Mutations in an antibody Fv against V-type ATP synthase subunit F

The target is V-type ATP synthase subunit F from Saganbacteria.

Target sequence: MSNAAIIGPYQMVLPLKTSGITIFPCNNGVQAEEIFDKIYLSKKFDVVFITEALAADVTEKITGLEDKINIVLIPDHKGSIGLFKERLNGLIKHAIGAIGT

Starting Fv, with VH and VL each numbered sequentially: VH: QVQLVQSGAEVKKPGSSVKVSCKASGGSIYNIAIGWVRQAPGQGLEWVGSVSPKRGTINYARKFQGRVTITADKSSNIAYMELTSLRFEDTAVYYCARQILLIAEGNPNRRILVMDVWGQGTTVTVSS VL: QSALTQPPSASGSPGQSVTISCTGTYNDVGGDNYVSWYQQHAGKVPKLMIFEVSMRSSGVPDRFSGSKSGNTASLTVSGLQAEDEADYYCSSTSSDQTELVFGGGTKLTVL

A model of the two together, with the target as the first chain:
Amino acid sequence: MSNAAIIGPYQMVLPLKTSGITIFPCNNGVQAEEIFDKIYLSKKFDVVFITEALAADVTEKITGLEDKINIVLIPDHKGSIGLFKERLNGLIKHAIGAIGT
Amino acid sequence: QVQLVQSGAEVKKPGSSVKVSCKASGGSIYNIAIGWVRQAPGQGLEWVGSVSPKRGTINYARKFQGRVTITADKSSNIAYMELTSLRFEDTAVYYCARQILLIAEGNPNRRILVMDVWGQGTTVTVSS
Amino acid sequence: QSALTQPPSASGSPGQSVTISCTGTYNDVGGDNYVSWYQQHAGKVPKLMIFEVSMRSSGVPDRFSGSKSGNTASLTVSGLQAEDEADYYCSSTSSDQTELVFGGGTKLTVL
């Protein structure tokens, strides 16, 4: 039902590949801008999660999309990958439910 | 949203030059890569070249190297394509388009060029 | 001439499916390269339909789909409609990632 994507560092997002969310591994603002251009071009996603550090590099792109795509900032990873995955999946389900459509 | 409006039709003699303009609105041309594509009557699409002011890059198709100059003027928000030493076979519709560089899924070192916003085209006719 | 080879024409009846091929080299299509598809109605500007082999641009109906096998990319138009009659061009990015390359084009006729 929900089309969700996540933009974040490779090690953070790669384990989420099997969770039904589209991952966009991203290490810097140039890559983040290119990823947002792809997202805009397809308009396939209802919600896009992005780490706070990367979001800071692409604020103009985020501002341009806010009325068409729900963009959710998430904290950078610092801990067990397994616990982070569980928290991230919870955030995804909550955000999709809060959007409603 | 970005829109591209091109200059009007041109009729030129062989050996002369033509300069086609492409004015952007809805965004700064500094942040927009502009690609140029031509289409001769009854023929297919042929990429000519591009300019990306933000990246500081200009690229020309090998066929046009030495005859084409592509520029962008941030103050006027206009991109230009100039083609010199015109021949009869340069008769075509010349399009400008926003050229986007996309990162490939699962391959951060691979890029994909696409054109998503097109100008209306400028007909250039080379005739004696 | 073009590094990407398309059939010059294709046809189908309303409601059927038509597949248009785009064949290049390993470096143009088959390897780590990606094909996009453009639609051009007579007298109109081209429109990006599919990028990155199979991703639909916004507003493109899901009856347009793309795929790749070996050195051949394919555009499939299912549930063919009269308005699908147009020229279709595949494109790829050069190996050095500086140039865009178009196929020769395919004229799709709806019978």

Every structure here is a model, and every verdict on whether a mutation strengthens, weakens or maintains binding comes from computation rather than measurement.

We begin with VH R111G and VL S57D, a mutant that scores far below the starting design, our first reference. VH Arg111, in CDR-H3, lies against target Glu34 and forms a salt bridge with it, while VL Ser57, in CDR-L2, only grazes target Leu41 and Ser42. The mutant cannot be placed confidently on the target. Glycine removes the bridging side chain and aspartate puts a charge beside a leucine, so either could be responsible. We keep neither.

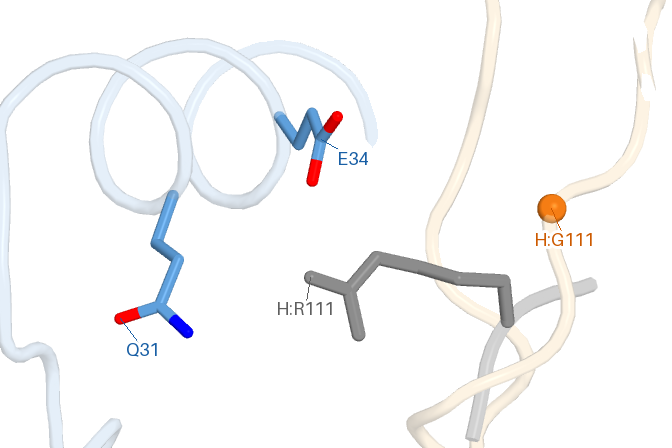
VH R111G is shown with target Gln31 and Glu34; in the close-ups, the old side chain is gray, the new one orange and the target's residues blue. The close-ups each come from a single predicted structure, whose polar contacts are dashed; the discussion ignores those that don't recur across predictions.

VH L101R together with VL M55Q gives a predicted gain. VH Leu101 hardly reaches target Glu34, whereas arginine makes a salt bridge to it. VL Met55 brushes target Ser42, whereas glutamine hydrogen-bonds to Lys44, in the loop just beyond the target's helix. Both mutations turn a marginal hydrophobic contact into a polar pairing, which plausibly suits this charged surface, though we cannot divide the credit. This mutant becomes the reference.

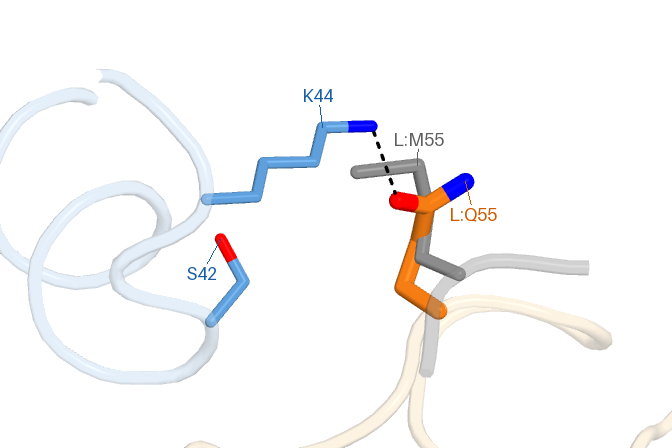
VL M55Q is shown with target Ser42 and Lys44.

The combination of VH I103A and VL Q55R is computed to be strongly unfavorable. In the reference, VH Ile103 rests on target Gln31, Glu34 and Ile35, and its backbone hydrogen-bonds to Lys38. Alanine would cover much less of that surface. Meanwhile, arginine at VL 55 would bring a positive charge toward target Lys44, where glutamine has a hydrogen bond. With no reliable bound model, these remain inferences, and the reference stands.

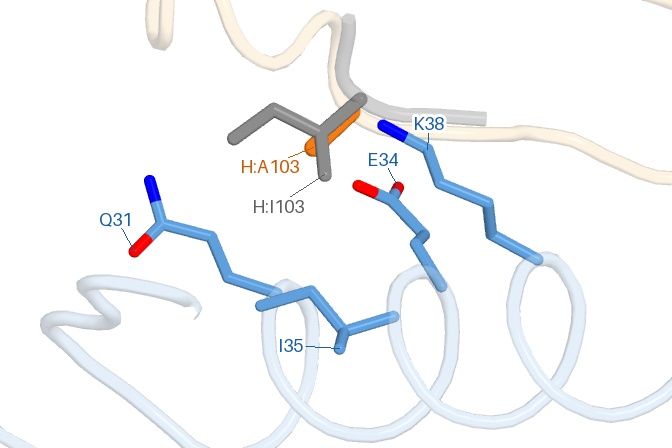
VH I103A appears beside target Gln31, Glu34, Ile35 and Lys38.

Next we pair VH R55F with VL E52P, and the predicted loss is large. VH Arg55, in CDR-H2, forms a salt bridge with target Glu34 in the starting design but only skims it in the current reference. VL Glu52 forms a salt bridge with target Lys38. Proline cannot supply that charge and may also distort CDR-L2, while phenylalanine offers a glutamate no charged partner. No convincing complex emerges, and we drop both mutations.

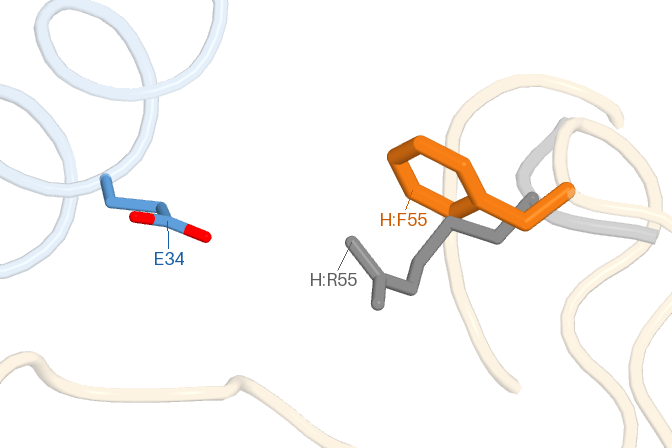
VH R55F is shown near target Glu34, with the mutant laid onto the earlier design's pose.

VH R101S with VH P108L is predicted to be harmless, scoring about level with the reference. Serine gives up the salt bridge from position 101 and scarcely touches target Glu34. Position 108, which has no steady target contact as proline, now leans on target Gln31 as leucine. The new packing may offset the lost bridge, or neither may matter much. The reference is unchanged.

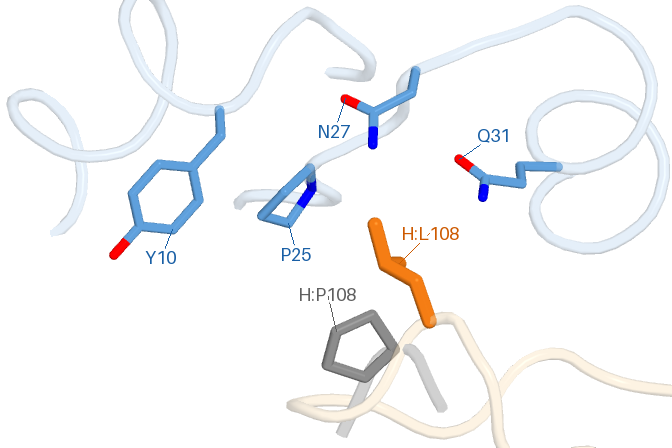
VH P108L is drawn with target Tyr10, Pro25, Asn27 and Gln31.

The mutant carrying VH R98K and VL E52R scores far below the reference and has no dependable binding geometry. VH Arg98 makes no steady contact with the target, so any effect of lysine there is probably indirect. At VL 52, a glutamate paired with target Lys38 becomes a residue that should repel it. Both mutants that remove Glu52 fare badly, which suggests that its salt bridge matters, but each carries a second mutation. We discard this pair.

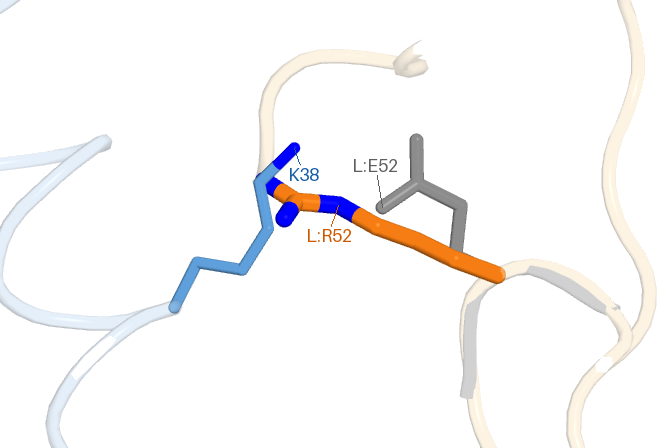
VL E52R is shown facing target Lys38, with the mutant superimposed on the earlier design's pose.

On its own, VH I58L is computed to be neutral. This CDR-H2 position has no lasting contact with the target as either isoleucine or leucine. Moving a branch on a side chain outside the interface apparently matters little, and we stay with isoleucine.

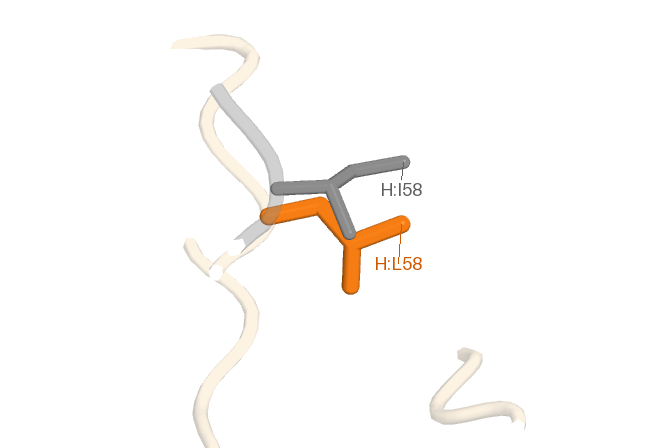
VH I58L is shown with no target residue close enough to be drawn.

VH L102Y is predicted to be very harmful. The reference's leucine, in CDR-H3, nestles against target Asp37 and Lys38, and with tyrosine the model finds no trustworthy way to bind. Charged side chains have hydrocarbon portions that a leucine can pack against, and a larger, rigid ring probably does not fit the same space. Here the loss belongs to a single mutation, and Leu102 stays.

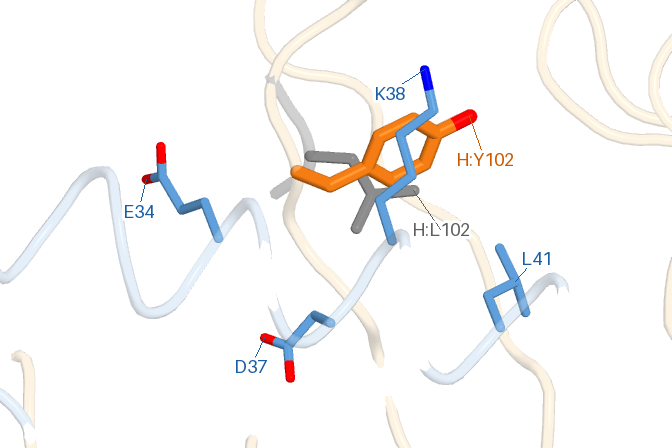
VH L102Y appears among target Glu34, Asp37, Lys38 and Leu41.

Combining VH I100R with VH A104Y brings a large predicted loss. VH Ile100 packs against target Asp37, and VH Ala104 lightly touches target Lys38. We might expect arginine to pair with the aspartate, but the mutant yields no credible complex. Both replacements add considerable bulk, so crowding of CDR-H3 against the helix is a possible cause. We cannot tell which is at fault and retain neither.

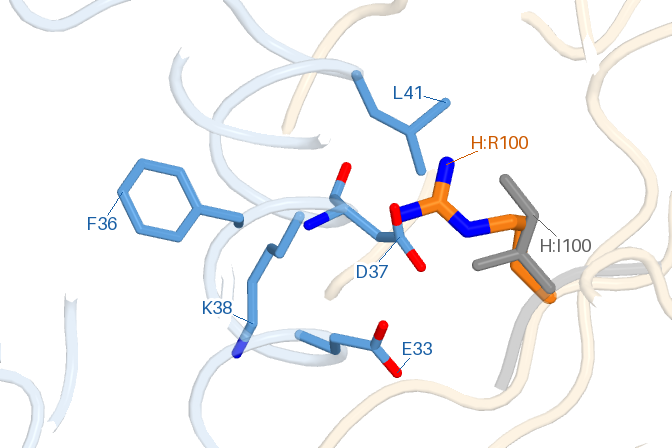
VH I100R, with the mutant laid onto the earlier design's pose, is drawn with target Glu33, Phe36, Asp37, Lys38 and Leu41.

VL F51Q is computed to be highly unfavorable. Although Phe51 is a framework residue, its ring lies across target Lys38, Leu41 and Ser42. With glutamine, the Fv has no well-defined position on the target. A flexible, polar side chain probably cannot replace that broad, flat packing surface, so we keep phenylalanine.

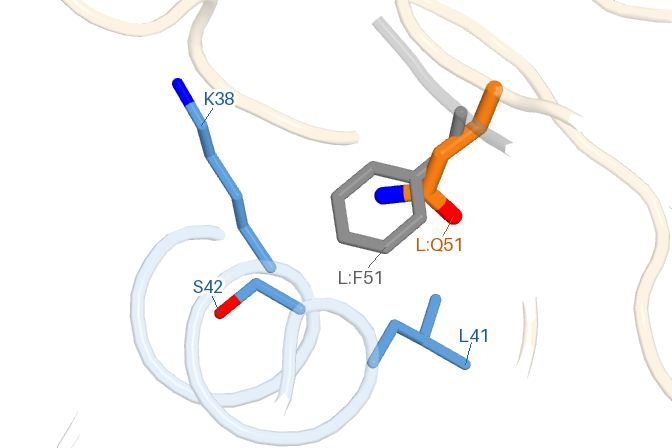
VL F51Q is shown against target Lys38, Leu41 and Ser42.

VH R101N plus VL S58E scores about the same as the reference. Asparagine still packs against target Glu34 but loses the salt bridge. At VL 58, glutamate preserves serine's backbone-to-backbone hydrogen bond with target Leu41 and its packing on Lys43, and adds a salt bridge to that lysine. VH Ile100 also gains contact with target Leu41. One bridge may be compensating for another, though we have now twice replaced Arg101 without a net predicted cost. We keep the reference.

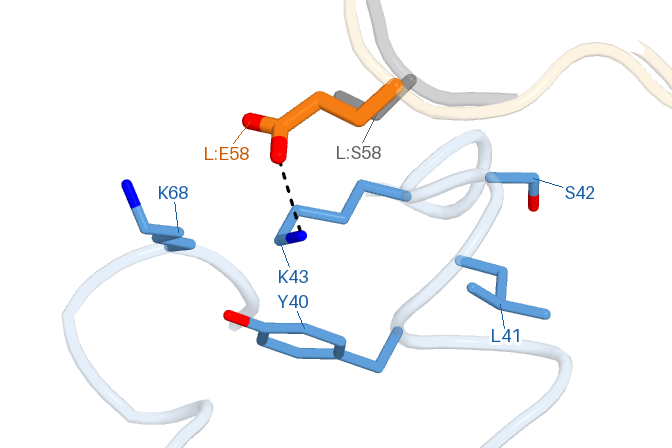
VL S58E is drawn with target Tyr40, Leu41, Ser42, Lys43 and Lys68.

VH I103P is predicted to be helpful. Proline gives up isoleucine's contact with target Gln31, keeps those with Glu34 and Ile35, and adds packing against Lys38. The backbone hydrogen bond to Lys38 survives, presumably through the carbonyl, since proline has no amide hydrogen to donate. Its ring may both fit the helix closely and stiffen CDR-H3 in a useful shape. We adopt this mutant as the reference.

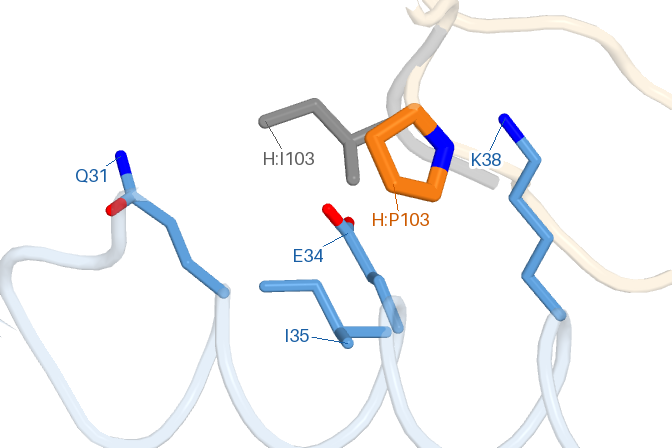
VH I103P is shown with target Gln31, Glu34, Ile35 and Lys38.

With VL F51M, the design scores far below the new reference. The Fv shifts on the target, and methionine leaves the Lys38, Leu41 and Ser42 patch to make only glancing contact with target Tyr40 and Lys68. VH Pro103 loses its packing on target Ile35 and Lys38, and VH Arg111 its packing on Glu34. Taken with the glutamine mutant, this suggests that being hydrophobic is not enough, and that the ring's shape helps seat the whole Fv. Phe51 remains.

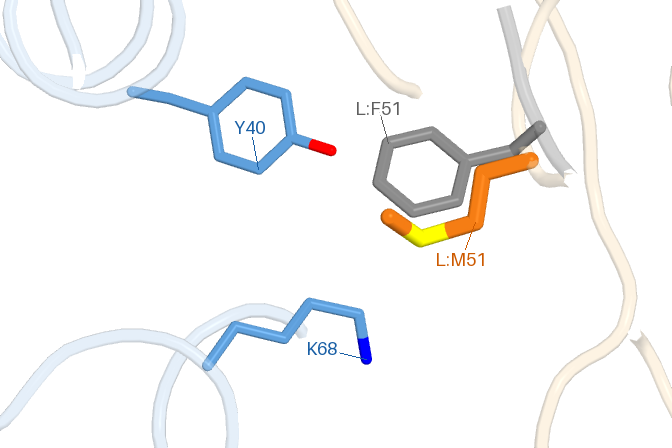
VL F51M is shown near target Tyr40 and Lys68, with the old binder laid onto the new pose.

VH L102W accompanied by VH V114T is predicted to be severely harmful, and no bound arrangement can be trusted. Tryptophan replaces the leucine lying on target Asp37 and Lys38, while threonine replaces a valine that hardly meets target Leu41. Since tyrosine alone is so costly at 102, the still larger tryptophan is the likelier cause, although threonine may contribute. Neither is carried forward.

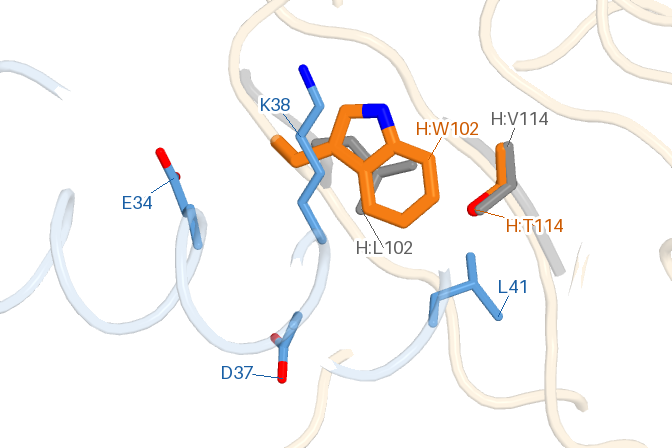
VH L102W and VH V114T appear with target Glu34, Asp37, Lys38 and Leu41.

VL R56G is computed to be harmless. This CDR-L2 position has only a faint contact with target Ser42, as arginine or as glycine. The long, charged side chain therefore seems to contribute little to predicted binding. Removing it brings no advantage either, so the reference keeps it.

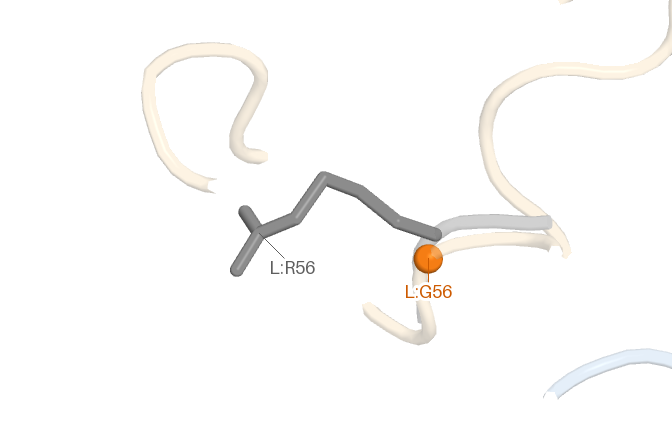
VL R56G is shown, with no target residue near enough to appear.

The mutant with VH I100L and VL S57V scores above the reference. In that reference, VH Ile100 only brushes target Asp37 and Leu41, and leucine now packs against Asp37. VL Ser57 skims target Leu41, and valine settles against it, giving that leucine a hydrophobic partner. These modest changes seem to tighten the fit, though neither is tested alone. Both go into the new reference.

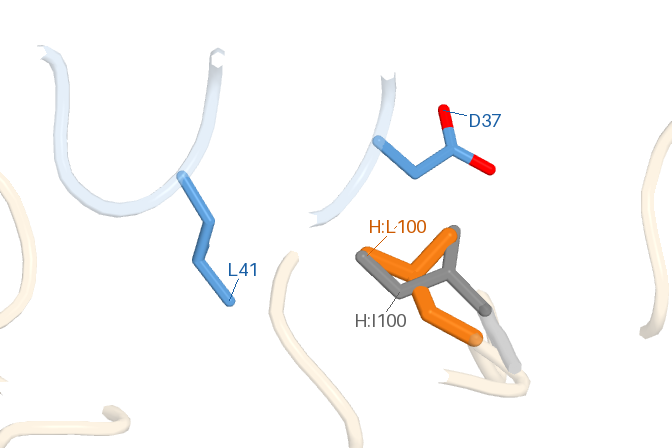
VH I100L is drawn with target Asp37 and Leu41.

VH L102I with VL V57T is predicted to be neutral. Isoleucine keeps leucine's packing on target Asp37 and Lys38, consistent with a site that accepts an aliphatic side chain of this size more readily than a ring. Threonine has a weaker contact with target Leu41 than valine does. VL Leu48 also loses its packing on Leu41, but VH Leu100 and VH Asp116 gain contact there, which may even things out. The reference holds.

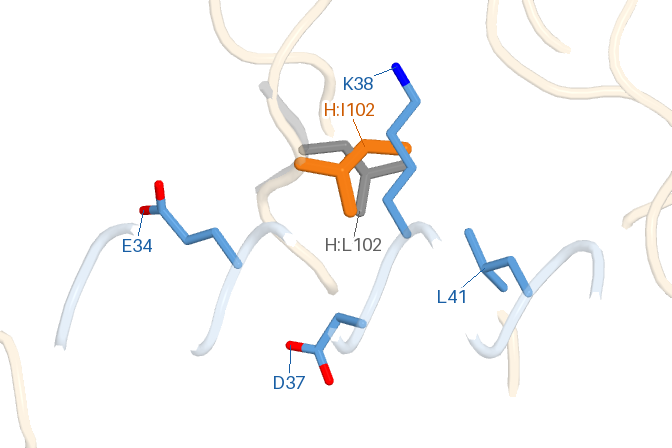
VH L102I is shown among target Glu34, Asp37, Lys38 and Leu41.

The best design overall thus carries VH I100L, L101R and I103P with VL M55Q and S57V. It scores far above the starting design, and its predicted interface is moderately confident.

Final Fv: VH: QVQLVQSGAEVKKPGSSVKVSCKASGGSIYNIAIGWVRQAPGQGLEWVGSVSPKRGTINYARKFQGRVTITADKSSNIAYMELTSLRFEDTAVYYCARQLRLPAEGNPNRRILVMDVWGQGTTVTVSS VL: QSALTQPPSASGSPGQSVTISCTGTYNDVGGDNYVSWYQQHAGKVPKLMIFEVSQRVSGVPDRFSGSKSGNTASLTVSGLQAEDEADYYCSSTSSDQTELVFGGGTKLTVL

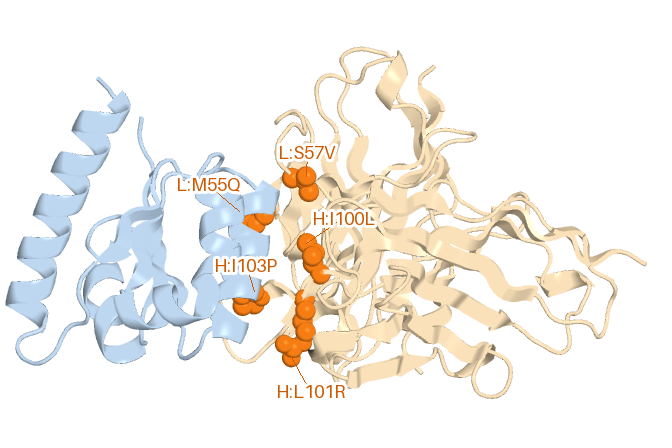
The whole final complex is shown with the target pale blue, the binder pale orange and the side chains that differ from the start as orange spheres.

So what does this target want? The predictions favor a binder that packs closely along the helix around target Glu34, Asp37, Lys38 and Leu41. The clearest evidence comes from single mutations: the aromatic ring at VL 51 is better than glutamine or methionine, leucine at VH 102 is better than tyrosine, and proline at VH 103 is better than isoleucine. Paired mutations add support for isoleucine as an alternative at VH 102, and for leucine at VH 100 together with valine at VL 57, which joins VL Leu48 against target Leu41.

Around that packing, the models favor complementary polar partners. VH Lys54 meets target Glu33, and VH Arg55, Arg101 and Arg111 meet target Glu34, although Arg101 appears replaceable. VL Glu52 pairs with target Lys38, VL Gln55 hydrogen-bonds to target Lys44, and the backbone at VL 58 bonds to target Leu41 with either serine or glutamate in place.

The predictions argue against losing the ring at VL 51 or putting a large aromatic at VH 102. Less firmly, because these mutations come in pairs, they argue against adding bulk at VH 100 and 104, trimming VH 103 to alanine, removing the charge at VH 55, VH 111 or VL 52, placing aspartate at VL 57, and pointing arginines at the target's lysines. An added salt bridge does not guarantee a predicted gain, so charge pairing is best built around a close fit to the helix.